User: The target is a 2Fe-2S ferredoxin-type domain-containing protein from Spirochaetota, possibly just one domain of it: MIIDITVNNVLKQVQARSGDRLVDILRDELGLSSLQPDCRCGKCGRCFVFMDSRLVHSCLVPAFKAKGSTIGTYESIAESADAREILFAFEKAQCVPCAFCKTSKVMAVADLLARNPLPGKEEILDQLDMVSCSCSDPATLVDAVGIAAEMRNKRKFNRADK

The starting binder is an antibody Fv, numbered sequentially along each chain: VH: EVKLEESGGGLVQPGGSMKLSCVASGITFDESILSWVRQSPEKGLEWVAEIRRKANNYATHYAASVKGRFTISRDDSKSSVYLQMNNLRPEDTGIYYCTTEDIINFGEHYWGQGTSLTVSS VL: DIVLTQSPASLAVSLGQRATISCRASESDSFGFNLFINWFQQRPGQPPKLLIYAADILNSGVPARFSGSGSGTDFSLNIHPMEEDDTAMYFCQQESSFTRTFGGGTKLEIK

Predicted structure:
């Protein structure tokens, strides 16, 4: 079957079987190398994408479900102010992610802050539990997200009328 | 009002030891990163050491030039940070500033007035 | 250790004109993170004061005539328009996960 998907703001037509996994289409057919599936069962977070503005495990999305969707991968957000702020926050908190989990953690934090600009400690730890990686300490993860939230807040909301 | 007051500086011979103290008020001390920075005419500003919060197990980091000779510590109950300096060298001469920063609100970054250390025979 | 080289070492600028101070790092972050660059002002007889953090974010209470820019290994501090109160030493600083280093400083004066 041929499916239409908008990937990083570019319309793509892809030949796929209905049961093909979205992660394999994006990585193998479209060359999006930020996707590094490991577990392929929705536990590691290495296949995160935004599908219609929702964070999903692309390894769990069959091709027929992706038809007509808008897909955002790490490649599209890497140069954004959000990703820049999150990466600075990890450095500042001494919570530098390893090469295997960097994109997963950035994507998870970006999703969290888009939904809740002032997350609490429990919410931060719950969100980051979606990424199976032991390279970072929980206290430094909470610090990193707090720093990123503060930077995002100063960028997006400092022009309030009062 | 935020206030950082260093003490313990003075004149010491090469190979000697000295302990600096800094007492803070007007900040949330137990949520702050504490650091020492020194300044000399020859080398300008030079970061010396930092100590993180209790939540970070009081992790410490040192400049290569002082590692193994200097020890930073803190006492949250006294709102105080310390720098134990051993095997002092003439190159350690300068004004030593105590600094604090809030890890989340980086604009809350404060310095004391400094205490002078001279290492000379 | 990342070495920061400031230029010029001394700068004289007429009132109302633009002052530009450069800070160059010996290396960028090997993991693709940007260097966390801060700028400090030190007036005679005073400790340093934070002006700019994260390369381009103005600290609270600092006049809008101060701005920062740069990425990778090249960063700058701009002051426009130059005022008498801006006569001071200026230092850049980088923060890495475990170390911090300062630039050598730039003396800024009214011409």
């Amino acid at each position: 079957m041929i499916i239409d998907i908008t990937v990083n703001n570019v319309l793509k037509q892809v030949q796929a079987r209905s049961g093909d996994r979205l992660v394999d289409i994006l990585r193998d057919e479209l060359g999006l190398s930020s996707l590094q599936p490991d577990c392929r069962c929705g536990k590691c977070g290495r296949c995160f994408v935004f599908m219609d503005s929702r964070l999903v495990h692309s390894c769990l999305v069959p091709a027929f479900k992706a038809k007509g969707s808008t897909i955002g991968t790490y490649e599209s957000i890497a140069e954004s102010a959000d990703a820049r702020e999150i990466l600075f926050a990890f450095e500042k908190a001494q919570c530098v992610p390893c090469a295997f989990c960097k994109t997963s953690k950035v994507m998870a934090v970006a999703d969290l802050l888009a939904r809740n600009p002032l997350p609490g400690k429990e919410e931060i730890l719950d969100q980051l539990d979606m990424v199976s990686c032991s390279c970072s300490d929980p206290a430094t993860l909470v610090d990193a997200v707090g720093i990123a939230a503060e930077m995002r807040n100063k960028r997006k909301f400092n022009r309030a009328d009062k | 009002e935020v206030k950082l007051e260093e003490s313990g500086g003075g004149l010491v011979q090469p190979g000697g030891s000295m302990k600096l103290s800094c007492v803070a008020s007007g900040i949330t001390f137990d949520e702050s990163i504490l650091s020492w920075v020194r300044q000399s005419p020859e080398k300008g500003l030079e970061w010396v050491a930092e100590i993180r919060r209790k939540a970070n197990n009081y992790a410490t980091h040192y400049a290569a030039s002082v590692k193994g000779r200097f020890t930073i510590s803190r006492d949250d109950s006294k709102s105080s940070v310390y720098l134990q300096m051993n095997n002092l060298r003439p190159e350690d001469t300068g004004i030593y500033y105590c600094t604090t920063e809030d890890i989340i609100n980086f604009g809350e970054h404060y310095w004391g007035q400094g205490t002078s250390l001279t290492v000379s025979s | 250790d990342i070495v920061l080289t400031q230029s010029p070492a001394s700068l004289a600028v007429s009132l109302g004109q633009r002052a530009t101070i450069s800070c160059r790092a010996s290396e960028s972050d090997s993991f693709g993170f940007n260097l966390f660059i801060n700028w400090f002002q030190q007036r005679p007889g005073q400790p340093p004061k934070l002006l700019i953090y994260a390369a381009d974010i103005l600290n609270s209470g600092v006049p809008a005539r101060f701005s920062g820019s740069g990425s990778g290994t090249d960063f700058s501090l701009n002051i426009h328009p130059m005022e008498e109160d801006d006569t001071a030493m200026y230092f850049c600083q980088q923060e890495s996960s475990f170390t911090r280093t300062f630039g050598g400083g730039t003396k800024l004066e009214i011409k």

What is the site like?

Advisor: It is mostly helical, with an adjoining loop. Hydrophobic target residues such as L87, F88, I147 and M151 lie among charged ones, including R84, E91, K92 and D143. All structures and effects here are computed predictions, with no lab measurement behind them.

User: In the first round, does VH E50L/VL F36G improve predicted binding?

Advisor: No, it is predicted to bind far worse, with no reliable pose. VH E50 in CDR-H2 hydrogen-bonds to target Q94, which a leucine side chain cannot do. Glycine also removes the CDR-L1 ring that grazes target F88 and K92. Either loss could be responsible.

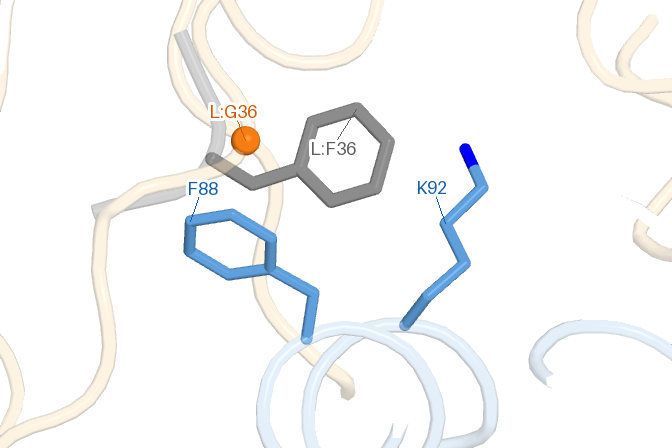
VL F36G near target F88 and K92, with the variant laid onto the earlier pose (old side chain gray, new orange, target blue). Each close-up shows one of several predicted models, with close polar atoms joined by dashes; only those that persist from model to model count as bonds in the text.

User: What does VL Y53R/I57T do?

Advisor: It greatly weakens predicted binding, leaving the pose uncertain. Framework Y53 hydrogen-bonds to target K154, and I57 in CDR-L2 brushes target M151. Arginine may repel that lysine, but the two mutations are not separated.

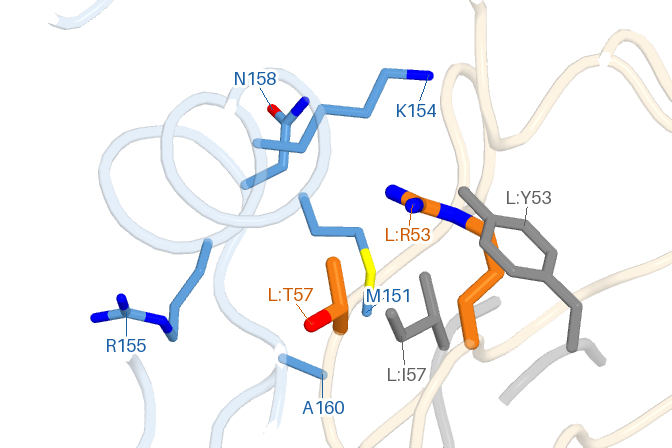
VL Y53R/I57T with target M151, K154, R155 and N158.

User: Is predicted binding lost with VH I103L?

Advisor: Yes, it declines in the prediction. I103 in CDR-H3 rests against target D143 and I147. Leucine is equally hydrophobic but branches differently, and without a dependable pose the contacts cannot explain the drop.

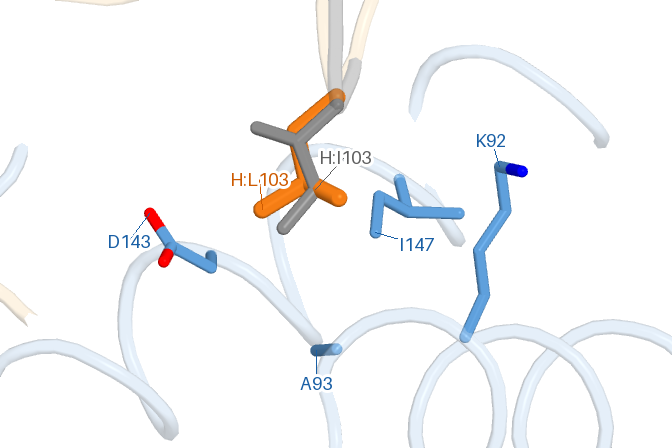
VH I103L with target K92, A93, D143 and I147.

User: Does VH E50Q/VL D29A improve or worsen things?

Advisor: It worsens predicted binding sharply, and no trustworthy pose emerges. Glutamine could in principle keep the hydrogen bond to target Q94, while alanine removes a CDR-L1 negative charge near target E91. Both sound harmless, so the contacts offer no clear explanation.

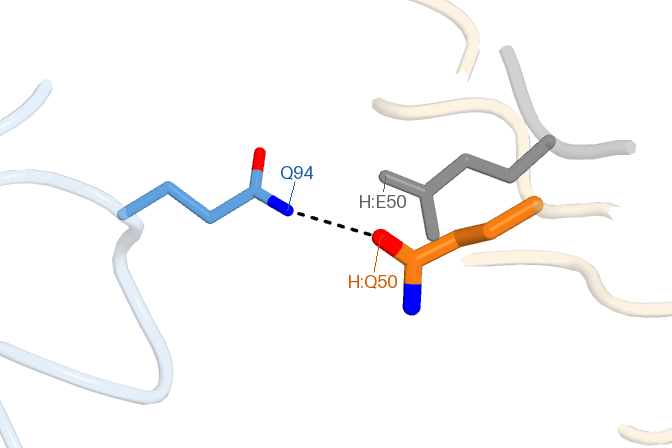
VH E50Q beside target Q94.

User: Does VL Y53R/S97T help?

Advisor: No, modelled binding is far worse, again without a settled pose. S97 in CDR-L3 hydrogen-bonds to target E91 through its side chain, and to E91 and Q94 through its backbone. Threonine's extra methyl might crowd that spot, though Y53R, shared with an earlier large drop, is also suspect.

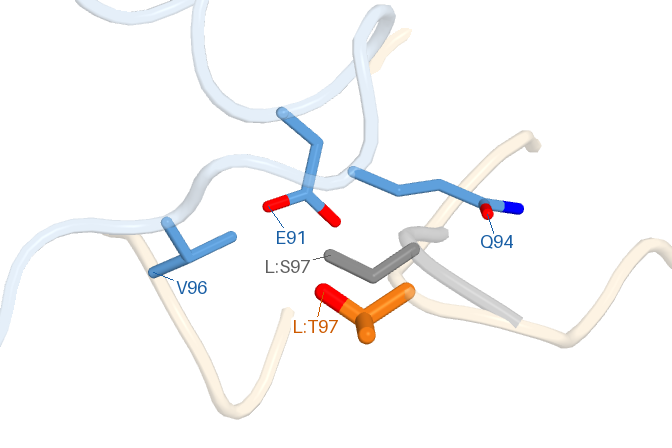
VL S97T near target E91, Q94 and V96, with the variant laid onto the earlier pose.

User: What does VL F36V/S97E do?

Advisor: It weakens predicted binding severely, and the pose is unresolved. Valine shrinks the side chain near target F88 and K92, while glutamate replaces a hydrogen-bond donor with a negative charge near target E91. Lost packing and repulsion are both plausible. The working design is still the starting one.

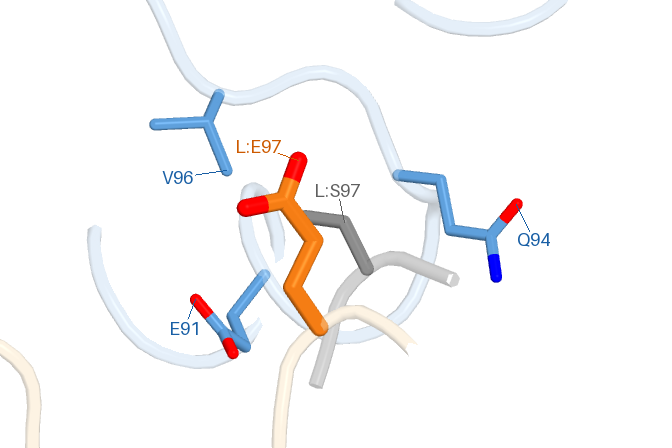
VL S97E with target E91, Q94 and V96.

User: Is predicted binding lost with VL G32S?

Advisor: No, the prediction shows a gain. G32 in CDR-L1 has no lasting target contact, whereas serine sits against target L87. VL F33 gives up its own contact with L87, and VL F36 gains one with target R84. Replacing flexible glycine may help settle the loop. G32S enters the working design.

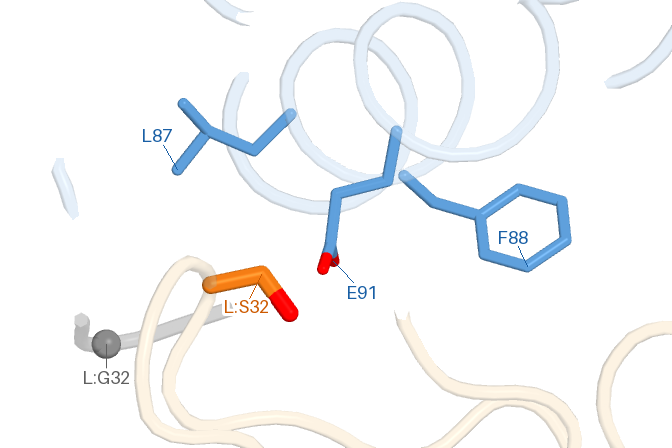
VL G32S near target L87, F88 and E91, with the old binder laid onto the new pose.

User: Does VH N105K improve or worsen things?

Advisor: Neither; it looks neutral in the prediction. Both asparagine and lysine at this CDR-H3 position only skim target E150, so the opposite charges yield no salt bridge. VL F36 also loses its contact with R84. The mutation is not kept.

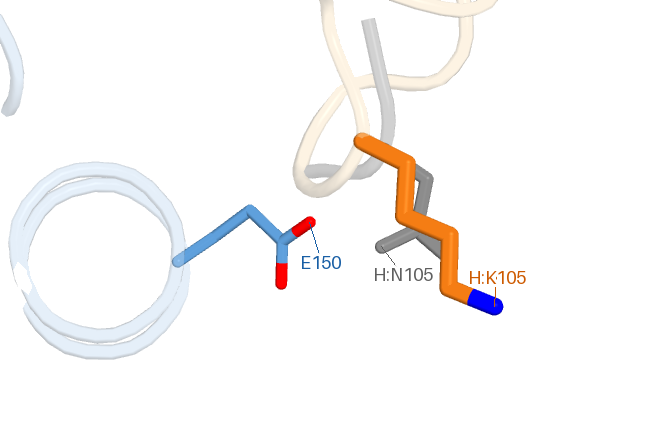
VH N105K beside target E150.

User: Does VH I103L/I104P help?

Advisor: No, predicted binding falls steeply, with no reliable pose. In the working design, I103 lightly touches target K92, A93, D143 and I147, and I104 lies against target G146. Proline restricts the backbone and might distort CDR-H3, but this pair cannot isolate its effect.

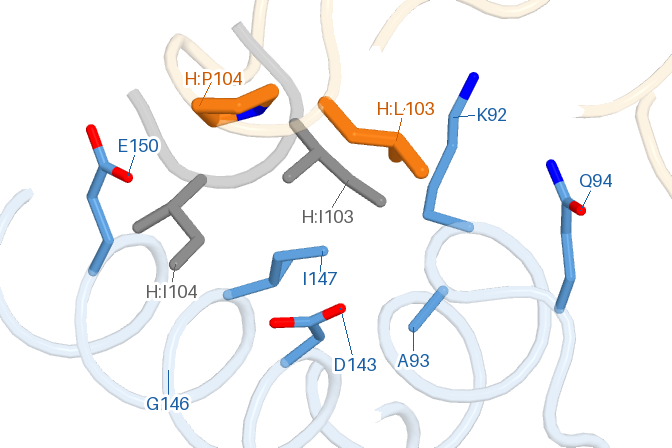
VH I103L/I104P with target K92, D143, G146 and I147.

User: What does VH I103L/F106L do?

Advisor: It strengthens predicted binding. L103 packs against target K92, D143 and I147, which isoleucine only grazes. L106 keeps the phenylalanine's contacts with target F88 and M151 but gives up I147. The smaller residue may leave room for L103, which would fit I103L faring poorly beside F106. However, G32S is also present now, unlike when I103L is tried alone. Both leucines join the working design.

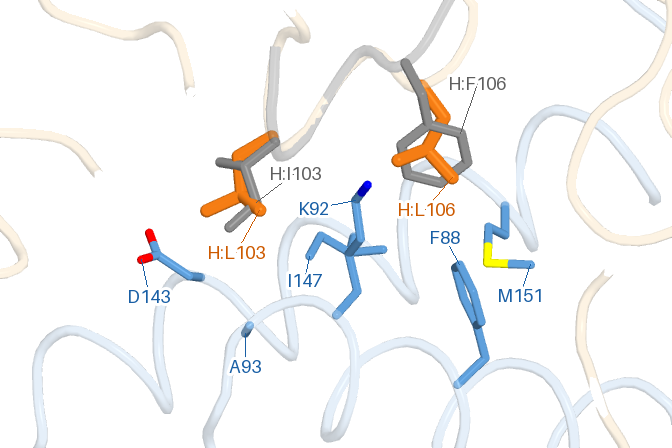
VH I103L/F106L with target F88, K92, D143, I147 and M151.

User: Is predicted binding lost with VH N105K/VL S97A?

Advisor: No, it is expected to be preserved. Lysine again just skims target E150. VL S97 by now only brushes target E91 and Q94, while alanine nestles against E91 and makes a backbone hydrogen bond to Q94. The serine hydroxyl seems dispensable here, but neither mutation is carried forward.

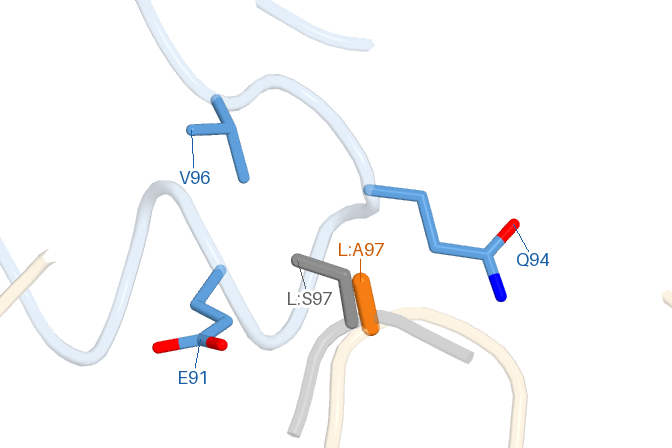
VL S97A with target E91, Q94 and V96.

User: Does VL F31W/N34V improve or worsen things?

Advisor: It improves predicted binding. In CDR-L1, tryptophan keeps the phenylalanine's contacts with target L87, V96, P97 and K102, including the backbone hydrogen bond to K102, and also reaches F90 and E91. Valine lies against target R84, as asparagine does.

Elsewhere in VL, S32 gains a hydrogen bond to target E91, F36 meets E85, and I57 meets K154. The larger ring plausibly covers this mostly hydrophobic patch better, though the credit belongs to the pair. Both enter the working design.

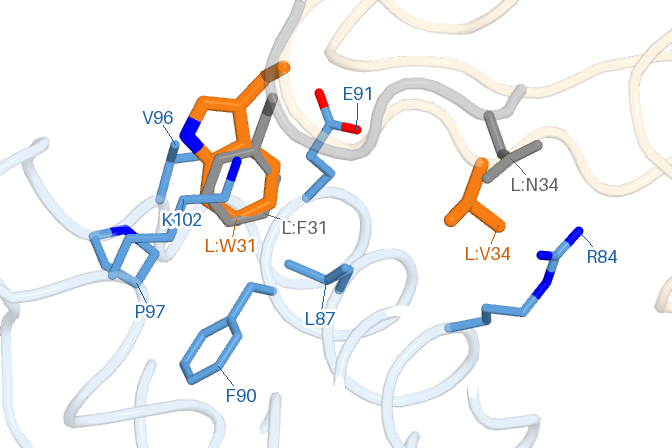
VL F31W/N34V with target R84, L87, F90, E91, V96, P97 and K102.

User: Does VH E108M/VL S96P help?

Advisor: No, it is predicted to bind worse. VH position 108 stays clear of the target either way, while proline in CDR-L3 makes new contacts with target F88 and E91. Other gains include a salt bridge from VL D29 to target R84. Yet VH L103, I104 and L106 lose target K92, G146 and M151, respectively. That disturbance of CDR-H3 may outweigh the gains, and the pair is dropped.

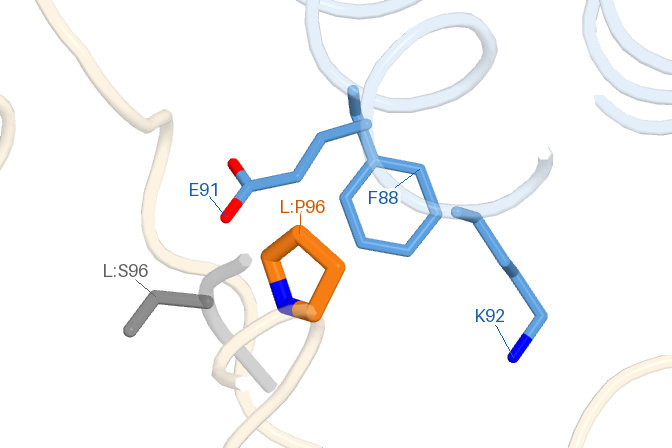
VL S96P with target F88, E91 and K92.

User: What does VH I104P do alone?

Advisor: It weakens predicted binding. Proline touches target G146 and I147 just as isoleucine does, but neighboring VH L103 loses target D143. New contacts, including VH N105 with target E150 and VH L106 with K92, do not compensate. The backbone restriction probably shifts the loop, so I104 stays.

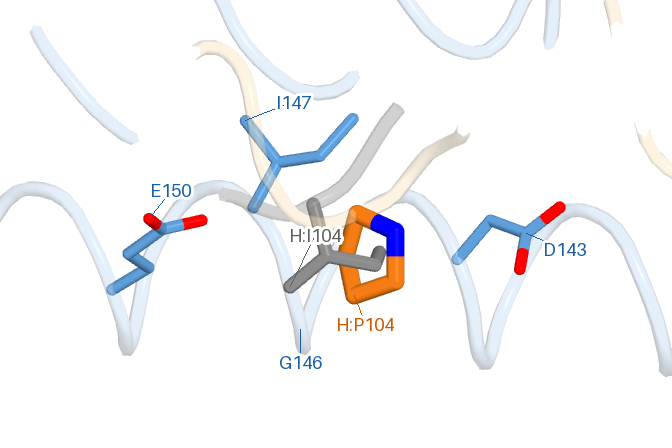
VH I104P with target D143, G146, I147 and E150.

User: Is predicted binding lost with VH A55T?

Advisor: No, it holds steady in the prediction. Neither residue at this CDR-H2 position keeps a contact with the target, which fits the lack of effect. The working design is unchanged.

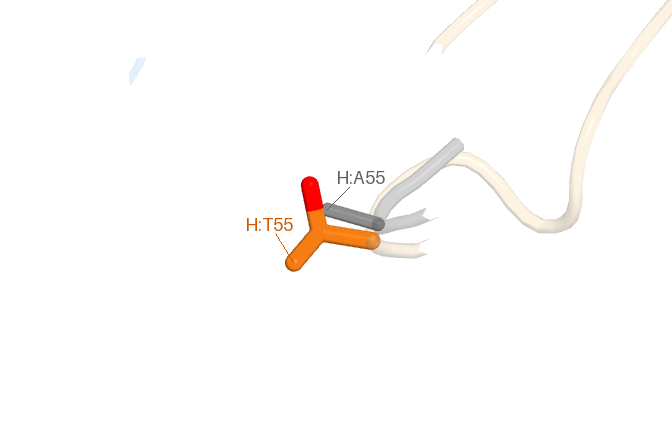
VH A55T, with no target residue close enough to be drawn.

User: Which design is best overall, and what does this target want?

Advisor: The best carries VH I103L/F106L and VL F31W/G32S/N34V. It is predicted to bind far better than the start, with a confidently modelled interface: VH: EVKLEESGGGLVQPGGSMKLSCVASGITFDESILSWVRQSPEKGLEWVAEIRRKANNYATHYAASVKGRFTISRDDSKSSVYLQMNNLRPEDTGIYYCTTEDLINLGEHYWGQGTSLTVSS VL: DIVLTQSPASLAVSLGQRATISCRASESDSWSFVLFINWFQQRPGQPPKLLIYAADILNSGVPARFSGSGSGTDFSLNIHPMEEDDTAMYFCQQESSFTRTFGGGTKLEIK

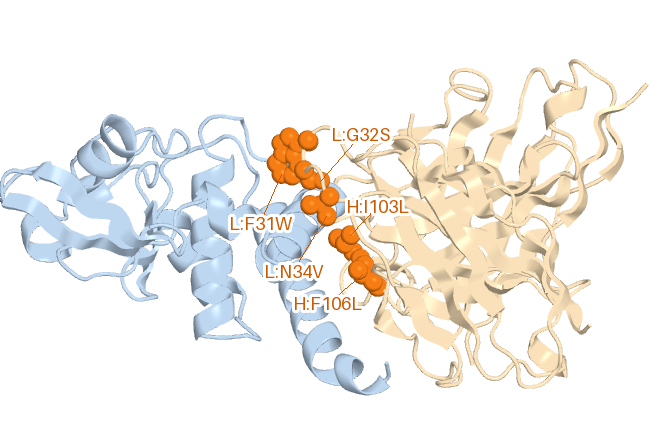
The final complex, with the target pale blue, the binder pale orange and side chains that differ from the start as orange spheres.

The predictions favor hydrophobic packing from CDR-L1 and CDR-H3. In VL, that means a large aromatic at 31 over target L87, F90, V96 and P97, a small hydrogen-bonding serine at 32 beside E91, and V34 and F36 against R84. In VH, it means leucines together at 103 and 106, with isoleucine at 104, covering target G146, I147 and M151.

Polar contacts surround this packing. VH E101 and VL E95 form salt bridges with target K92, and VH R53 forms one with D143, though none is tested by mutation. VH E50 hydrogen-bonds to target Q94.

The predictions argue against proline at VH 104 and against VH I103L on its own. Replacing VH E50, shrinking VL F36, putting arginine at VL 53, enlarging VL S97 and introducing VL S96P all warrant caution, although each is seen only in paired mutations. The changes tried at VH 55 and 105 offer no predicted benefit.